Student: What is the target, and where does the antibody Fv sit on it?

Tutor: It is an acyltransferase from an unclassified Dysgonomonas, possibly just one domain. The site spans several strands and their neighbouring loops.

Student: Here is the target sequence: MLKKIVKKILGMEAPKPDLTYLQYIDNKGSHLKNGFALRVDIPVPGKKYVTLGKDSMLSGTIVFESEEGHVSIGNESNFSPGALLICRESIIIEDNVFISWGCTICDHGSHSLYYMDRRDDYQVMLDNYKNQRNINIGKDWDTVDVRPVRICSDAWIGMNTVIMQGVTIGRGAIIGANSVIKQDVPEFTIVAGNPAQTVAKLPNI

And the starting Fv, numbered sequentially along each chain: VH: EVQLQQSGPELVKPGASVKMSCKASGYTFTSSSMHWVKQKPGQGLEWIGYIYPSDGDAKYNEKFKGKATLTSDKSSSTAYMELSSLTSEDSAVYYCARRFILDYWGQGTLVTVSA VL: DIVMTQSPATLSVTPGDRVSLSCRASQSVIAELHWYRQKSHESPRLLIKYASTLESGIPSRFSGSGSGSDFTLSINSVEPEDVGVYYCQNSFRFPLTFGSGTKLEIK

In silico complex, binder last:
Amino acid sequence: MLKKIVKKILGMEAPKPDLTYLQYIDNKGSHLKNGFALRVDIPVPGKKYVTLGKDSMLSGTIVFESEEGHVSIGNESNFSPGALLICRESIIIEDNVFISWGCTICDHGSHSLYYMDRRDDYQVMLDNYKNQRNINIGKDWDTVDVRPVRICSDAWIGMNTVIMQGVTIGRGAIIGANSVIKQDVPEFTIVAGNPAQTVAKLPNI
Amino acid sequence: EVQLQQSGPELVKPGASVKMSCKASGYTFTSSSMHWVKQKPGQGLEWIGYIYPSDGDAKYNEKFKGKATLTSDKSSSTAYMELSSLTSEDSAVYYCARRFILDYWGQGTLVTVSA
Amino acid sequence: DIVMTQSPATLSVTPGDRVSLSCRASQSVIAELHWYRQKSHESPRLLIKYASTLESGIPSRFSGSGSGSDFTLSINSVEPEDVGVYYCQNSFRFPLTFGSGTKLEIK
């Protein structure tokens, strides 16, 4: 008793884990593993940003850069360490999806194609940083294309793959490691590379 | 704020085509998908398809492939839907709506196909 | 296609009643389920997005619950202005599909 009180007064106890992100998750029986992180840049009170089905394992990071974004992850899907979801509108991961180490899935183009718009974005970020605000507060998203991403059931996304905005990965598709996916991938198809190209069709039928 | 202003009612003959418009204001037209929805008189809602105005990429409900054609004009912030080979089954109110969650709707365009 | 089944088809109520409207998806949509109200001679209006998130400007008497395949829209004290047809909608897979609607009317 006395030793615990002294340790508390001196700040010698281990830091409590920050579980405030749990308020943004509707979890129906999935497992948030060590290393899982959730960042909500402009949080809306009471909003569930992430909805999880049953028995999925989440070890990566999910980032919301808007008030309106939502991520759905179904049943028995794996979201590996170092994987990153970056969401402004919608990312859907269905059932039995394997997202390997280091993948990045983003539902928007990040910045304008025009460099003067990017200069403006940087000044906003810099001002926020200097004033200890979230870097993305006040960013002009009007110049950025946002398109939902879907990863259908039974897909396997190889390590360090980048999936761009608006892409649908078809059921049972396989994406080779280090690929950049800019277009939809048909069901039961293997694609790889940058630019990604069809490697093979898989038998399911 | 966000407004979707649709073109006025159309009375057309069977076999003809009609093209209706949806003018967007209050947001960046090219940043979001635009959807179209059919509602026959006294009936429910049926999704037709969507377009991304930024590059004109459009996707359709299989039921409407060959019936509906979606286009857009970035300079006027206007989305269009053309219905071809009209029949009495095409008599309905047609709505435009923004995003996959359909967060803003136009007022609707009534199409009446009459002999 | 994901079939959205709504019940009841018609619900007759007295102002002040607490009511619940049901929507069932033919397969799990996780929380990709949205609710709309359509008043007579008007376009639909979004009420609730992602099963449970109240749209800005919608009265707090409306709430949504459920996930997976079974969803409920609740009105804790019905007002006369709530008369209309209520639709649920799937955004989980193409084609986007709507339920057949529940007509809410005052006795």

How are the swaps judged?

Tutor: Structures and binding outcomes alike are computed predictions, with nothing measured. Each round is compared with the working design, the best so far.

Student: We begin with VH Ser54 to Asn, VH Arg99 to Asn and VL Ile30 to Gln. What happens?

Tutor: Predicted binding is sharply reduced, and no reliable pose emerges. Originally, Ser54 in CDR-H2 hydrogen-bonds to target Arg147, Arg99 in CDR-H3 rests against target Glu89, and Ile30 in CDR-L1 covers target Thr51 and Ser72 through Gly74. Any of these may matter.

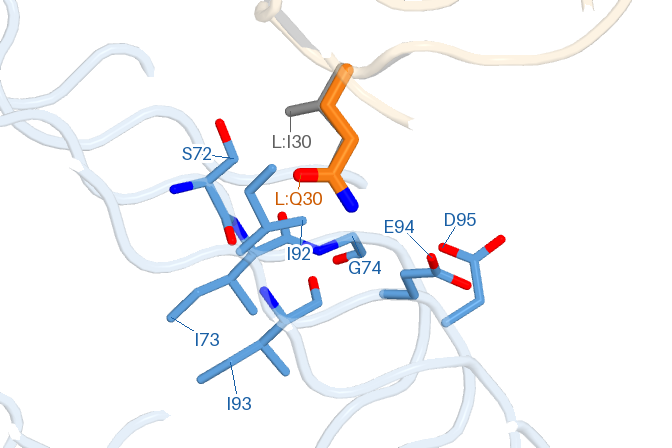
VL Ile30 to Gln, overlaid on the earlier pose near target Ser72, Ile73 and Gly74, with the old side chain gray, the new orange and the target blue. In every panel, a dashed line is a polar contact in that particular model; the discussion ignores those that don't recur across predictions.

Student: What about VH Arg99 to Lys with VL Ala31 to Gly?

Tutor: Predicted affinity is much higher, and this becomes the working design. Lys99 keeps a positive charge against target Glu89, while Gly31 in CDR-L1 largely gives up alanine's contact with target Thr51. These contacts don't explain so large a gain.

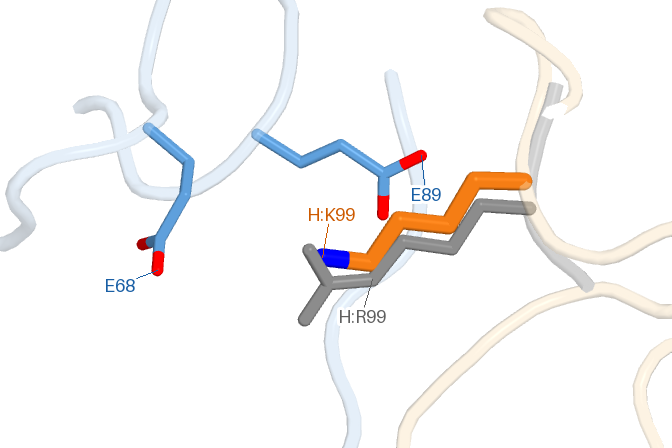
VH Arg99 to Lys, with target Glu68 and Glu89.

Student: Next come VL Glu32 to Ser, Tyr50 to Phe and Arg93 to Phe.

Tutor: They are predicted to be very damaging. Ser32 still hydrogen-bonds to target Ser72 but no longer reaches Ile92, and Phe50 in CDR-L2 stays against target His70. In CDR-L3, Phe93 forfeits arginine's salt bridges to target Glu94 and Asp95 and its hydrogen bond to Ser153, plausibly the main cost.

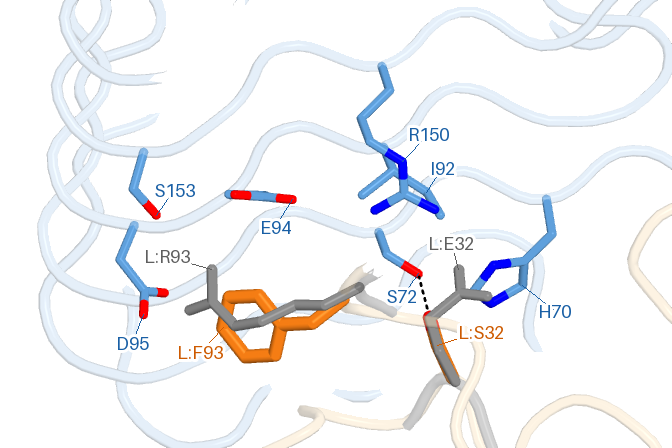
VL Arg93 to Phe and Glu32 to Ser, with target Ser72, Ile92, Glu94 and Asp95.

Student: And VH Thr28 to Ile, VL Glu32 to Arg and VL Phe94 to Gln?

Tutor: Predicted binding falls steeply, leaving no trustworthy pose. In the working design, Thr28 in CDR-H1 meets target Asp142, and Phe94 lies against target Arg150. A long arginine may not fit where Glu32 meets target Ser72 and Ile92, but that is conjecture.

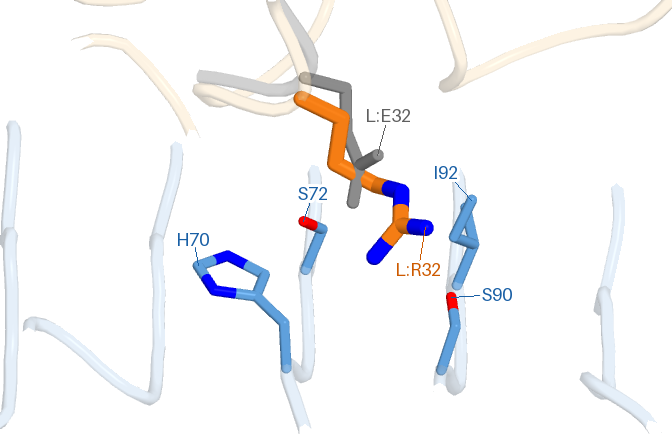
VL Glu32 to Arg, overlaid on the earlier pose near target His70, Ser72 and Ile92.

Student: How do VH Ile101 to Val, VL Glu32 to Asn and VL Thr53 to Asn fare?

Tutor: Predicted binding is improved, so all are carried forward. Asn32 preserves the hydrogen bond to target Ser72 without a charge. Where Thr53 in CDR-L2 only grazed the target, Asn53 lies against its Lys47 and hydrogen-bonds to the Lys48 backbone, which may help. VH position 101 makes no lasting contact either way.

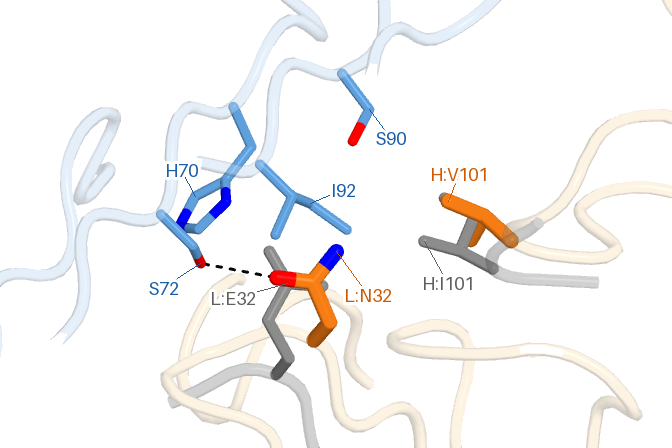
VL Glu32 to Asn and VH Ile101 to Val, with target Ser72 and Ile92.

Student: Suppose CDR-H2 takes VH Asp55 to Gly and Asp57 to Tyr.

Tutor: The pair is predicted to be severely harmful, and the model cannot place the Fv with confidence. Both aspartates formed salt bridges with target Arg147, so removing its negative partners is a likely cause.

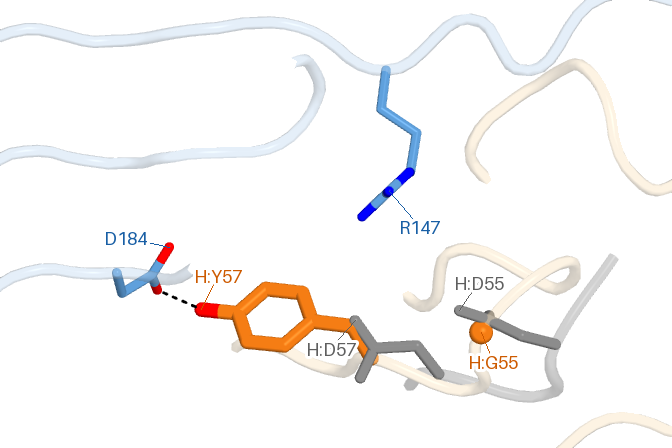
VH Asp55 to Gly and Asp57 to Tyr, with target Arg147 and Asp184.

Student: What of VL Tyr50 to Asp and Phe92 to Pro?

Tutor: Predicted affinity is lower. Asp50 still touches target His70 but loses tyrosine's hydrogen bond to the target Glu89 backbone. Pro92 in CDR-L3 keeps contact with target Ile92 and reaches Ser90 and Pro148, but drops the Glu94 contact and the backbone hydrogen bond to Arg150.

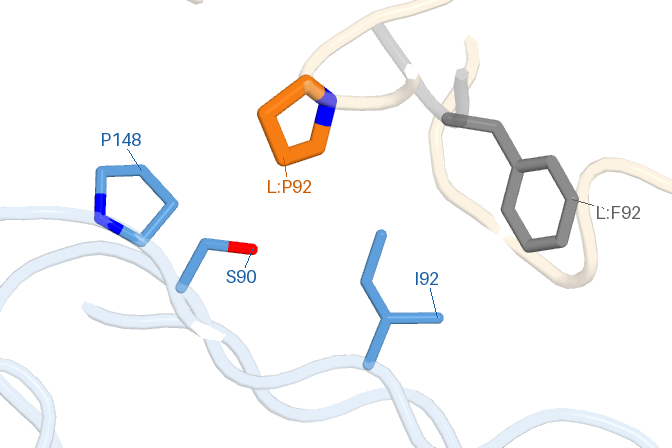
VL Phe92 to Pro, with the old binder overlaid on the new pose, near target Ser90, Ile92 and Pro148.

Student: Now VH Ser32 to Tyr and Ser33 to Met, with VL Ser91 to Asn and Phe92 to Leu.

Tutor: The set is predicted to be advantageous and becomes the working design. In CDR-H1, where the serines hardly engaged, Tyr32 now rests on target Val146 and Met33 on Pro148, so covering nonpolar surface may be the benefit. VL Asn91 only brushes the target. VL Leu92 retains target Ile92 but also loses the Arg150 hydrogen bond, which is apparently dispensable. VH Lys99 shifts to a salt bridge with target Glu68.

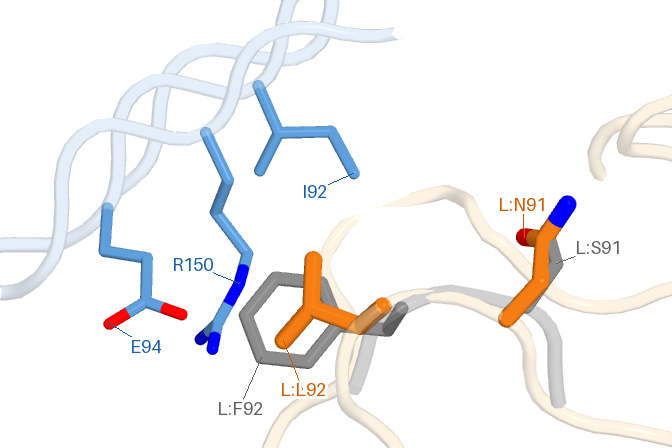
VL Phe92 to Leu and Ser91 to Asn, with target Ile92, Glu94 and Arg150.

Student: What follows from VH Lys99 to Arg, with VL Asn32 to Leu, Leu92 to Phe and Arg93 to Glu?

Tutor: Predicted binding is greatly reduced. Arg99 bridges to both target Glu68 and Glu89, and Phe92 regains the Arg150 hydrogen bond. However, Leu32 cannot hydrogen-bond to target Ser72, and Glu93 puts a negative charge where arginine paired with target Glu94. Those losses may outweigh the gains.

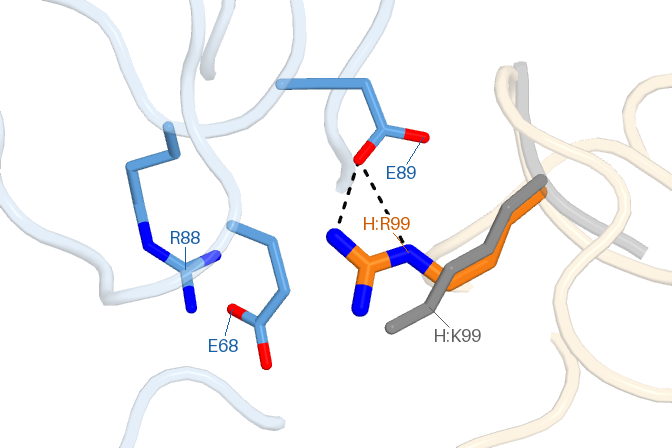
VH Lys99 to Arg, with target Glu68, Arg88 and Glu89.

Student: Consider VH Asp55 to Asn and Asp57 to Asn, with VL Tyr50 to Met and Arg93 to Lys.

Tutor: These are predicted to be harmful. Met50 keeps the target His70 contact, and Asp57 was by now marginal. Neutral Asn55 loses the salt bridge to target Arg147, and Lys93 scarcely reaches target Glu94. Similar shape at 55 and the same charge at 93 seem insufficient.

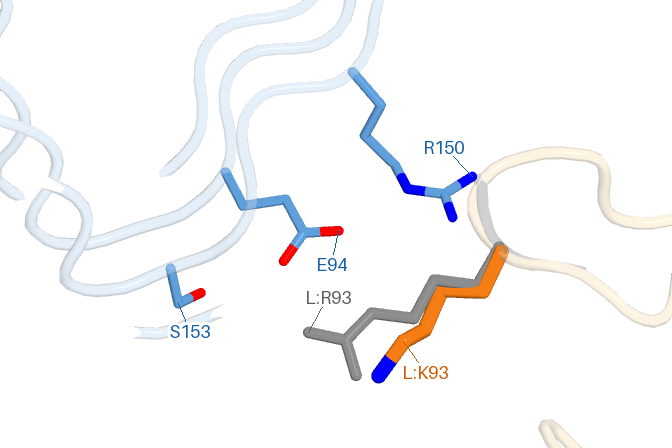
VL Arg93 to Lys, with target Glu94, Arg150 and Ser153.

Student: How about VH Ser54 to Asp, Asp55 to Gly and Asp57 to Pro, plus VL Asn32 to Glu?

Tutor: Predicted affinity is far lower. Ser54 hydrogen-bonded to target Asp145 and Arg147, whereas Asp54 sets like charge beside Asp145. Gly55 and Pro57 leave Arg147 without their contacts. VL Glu32 still bonds to target Ser72, so I suspect CDR-H2.

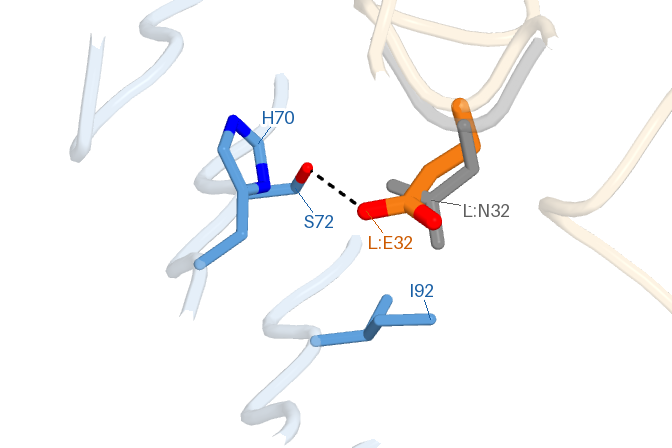
VL Asn32 to Glu, with target His70, Ser72 and Ile92.

Student: And VH Thr30 to Tyr, VH Tyr52 to Pro and VL Tyr50 to Arg?

Tutor: The combination is predicted to be highly damaging, with no dependable pose. Thr30 only skimmed target Asp145, but Tyr52 lay against target Arg147 and Tyr50 against His70. Losing those rings could be costly, and proline might distort CDR-H2.

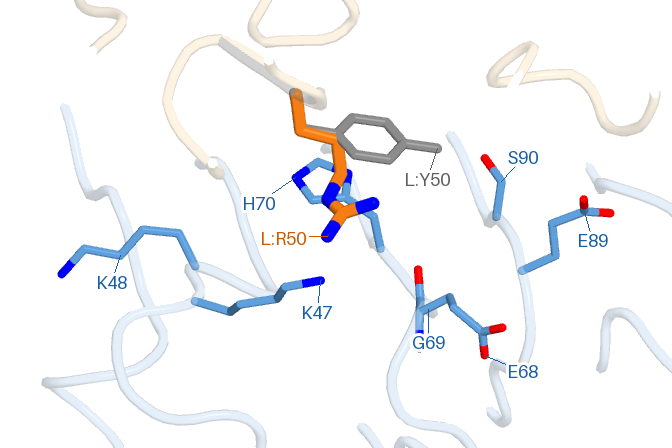
VL Tyr50 to Arg, overlaid on the earlier pose near target Glu68, His70 and Glu89.

Student: Take VH Thr30 to Asp, Asp55 to Trp and Phe100 to Thr.

Tutor: Predicted binding is reduced. Asp30 stays peripheral, and Trp55 gives up the salt bridge to target Arg147, although Asp57 forms one. In CDR-H3, Phe100 spanned target Glu89, Ser90, Ile92 and Pro148. The smaller threonine adds a hydrogen bond to Glu89 but misses Ser90 and Ile92, perhaps a poor trade.

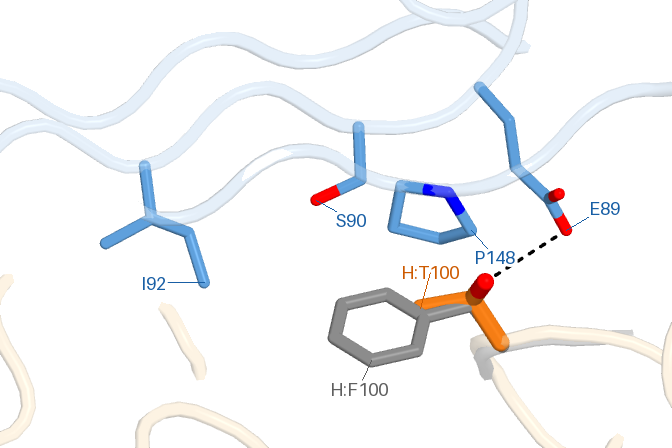
VH Phe100 to Thr, with target Glu89, Ser90, Ile92 and Pro148.

Student: What about VH Tyr32 to Phe, Tyr52 to Gln, Ser54 to Gln and Phe100 to Ile?

Tutor: Predicted affinity is lower again. Phe32 still covers target Val146, and Gln52 stays on Arg147 while bonding to the Val146 backbone. Gln54 loses serine's hydrogen bonds, though, and Ile100 also misses target Ser90 and Ile92, suggesting that hydrophobicity alone cannot replace the ring.

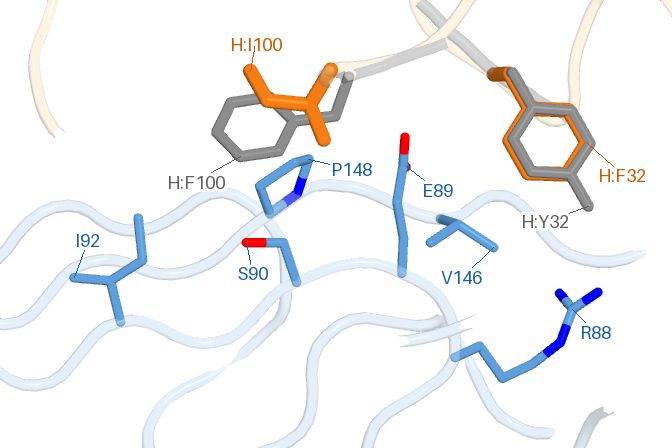
VH Phe100 to Ile and Tyr32 to Phe, with target Ser90, Ile92, Val146 and Pro148.

Student: Which design is best overall?

Tutor: The one from round eight, with a confidently modelled interface and much higher predicted affinity than the start. It gains VH Tyr32, Met33, Lys99 and Val101, and VL Gly31, Asn32, Asn53, Asn91 and Leu92.

Its sequences are: VH: EVQLQQSGPELVKPGASVKMSCKASGYTFTSYMMHWVKQKPGQGLEWIGYIYPSDGDAKYNEKFKGKATLTSDKSSSTAYMELSSLTSEDSAVYYCARKFVLDYWGQGTLVTVSA VL: DIVMTQSPATLSVTPGDRVSLSCRASQSVIGNLHWYRQKSHESPRLLIKYASNLESGIPSRFSGSGSGSDFTLSINSVEPEDVGVYYCQNNLRFPLTFGSGTKLEIK

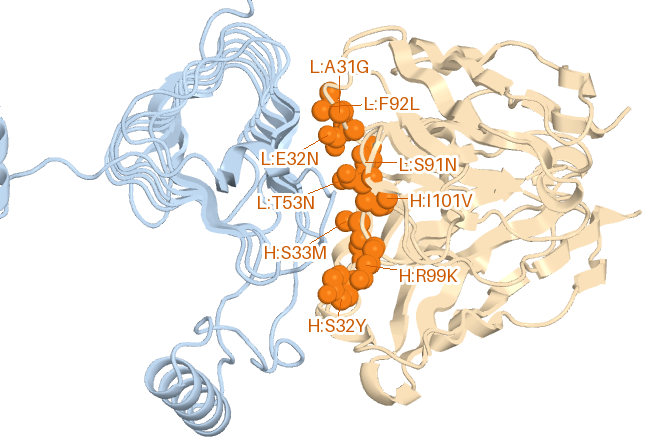
The whole final complex, with the target pale blue, the binder pale orange and changed side chains as orange spheres.

Student: So what does this target want from a binder?

Tutor: Swaps always came in groups, so each preference is an inference. The predictions favor VH Tyr52, a small polar Ser54 and an acidic Asp55 around target Asp145 and Arg147. They favor bulky VH Tyr32 and Met33 over target Val146 and Pro148, aromatic VH Phe100 reaching target Ile92, and VH Lys99 near target Glu68.

In VL, they favor nonpolar Ile30 by target Ile73, Asn32 bonding to Ser72, Tyr50 against His70, Asn53 at the Lys48 backbone, Leu92 on Ile92 and Arg93 paired with Glu94. They argue against removing either the VH Asp55 or the VL Arg93 salt bridge, shrinking VH Phe100, or putting an acid at VH position 54, beside target Asp145.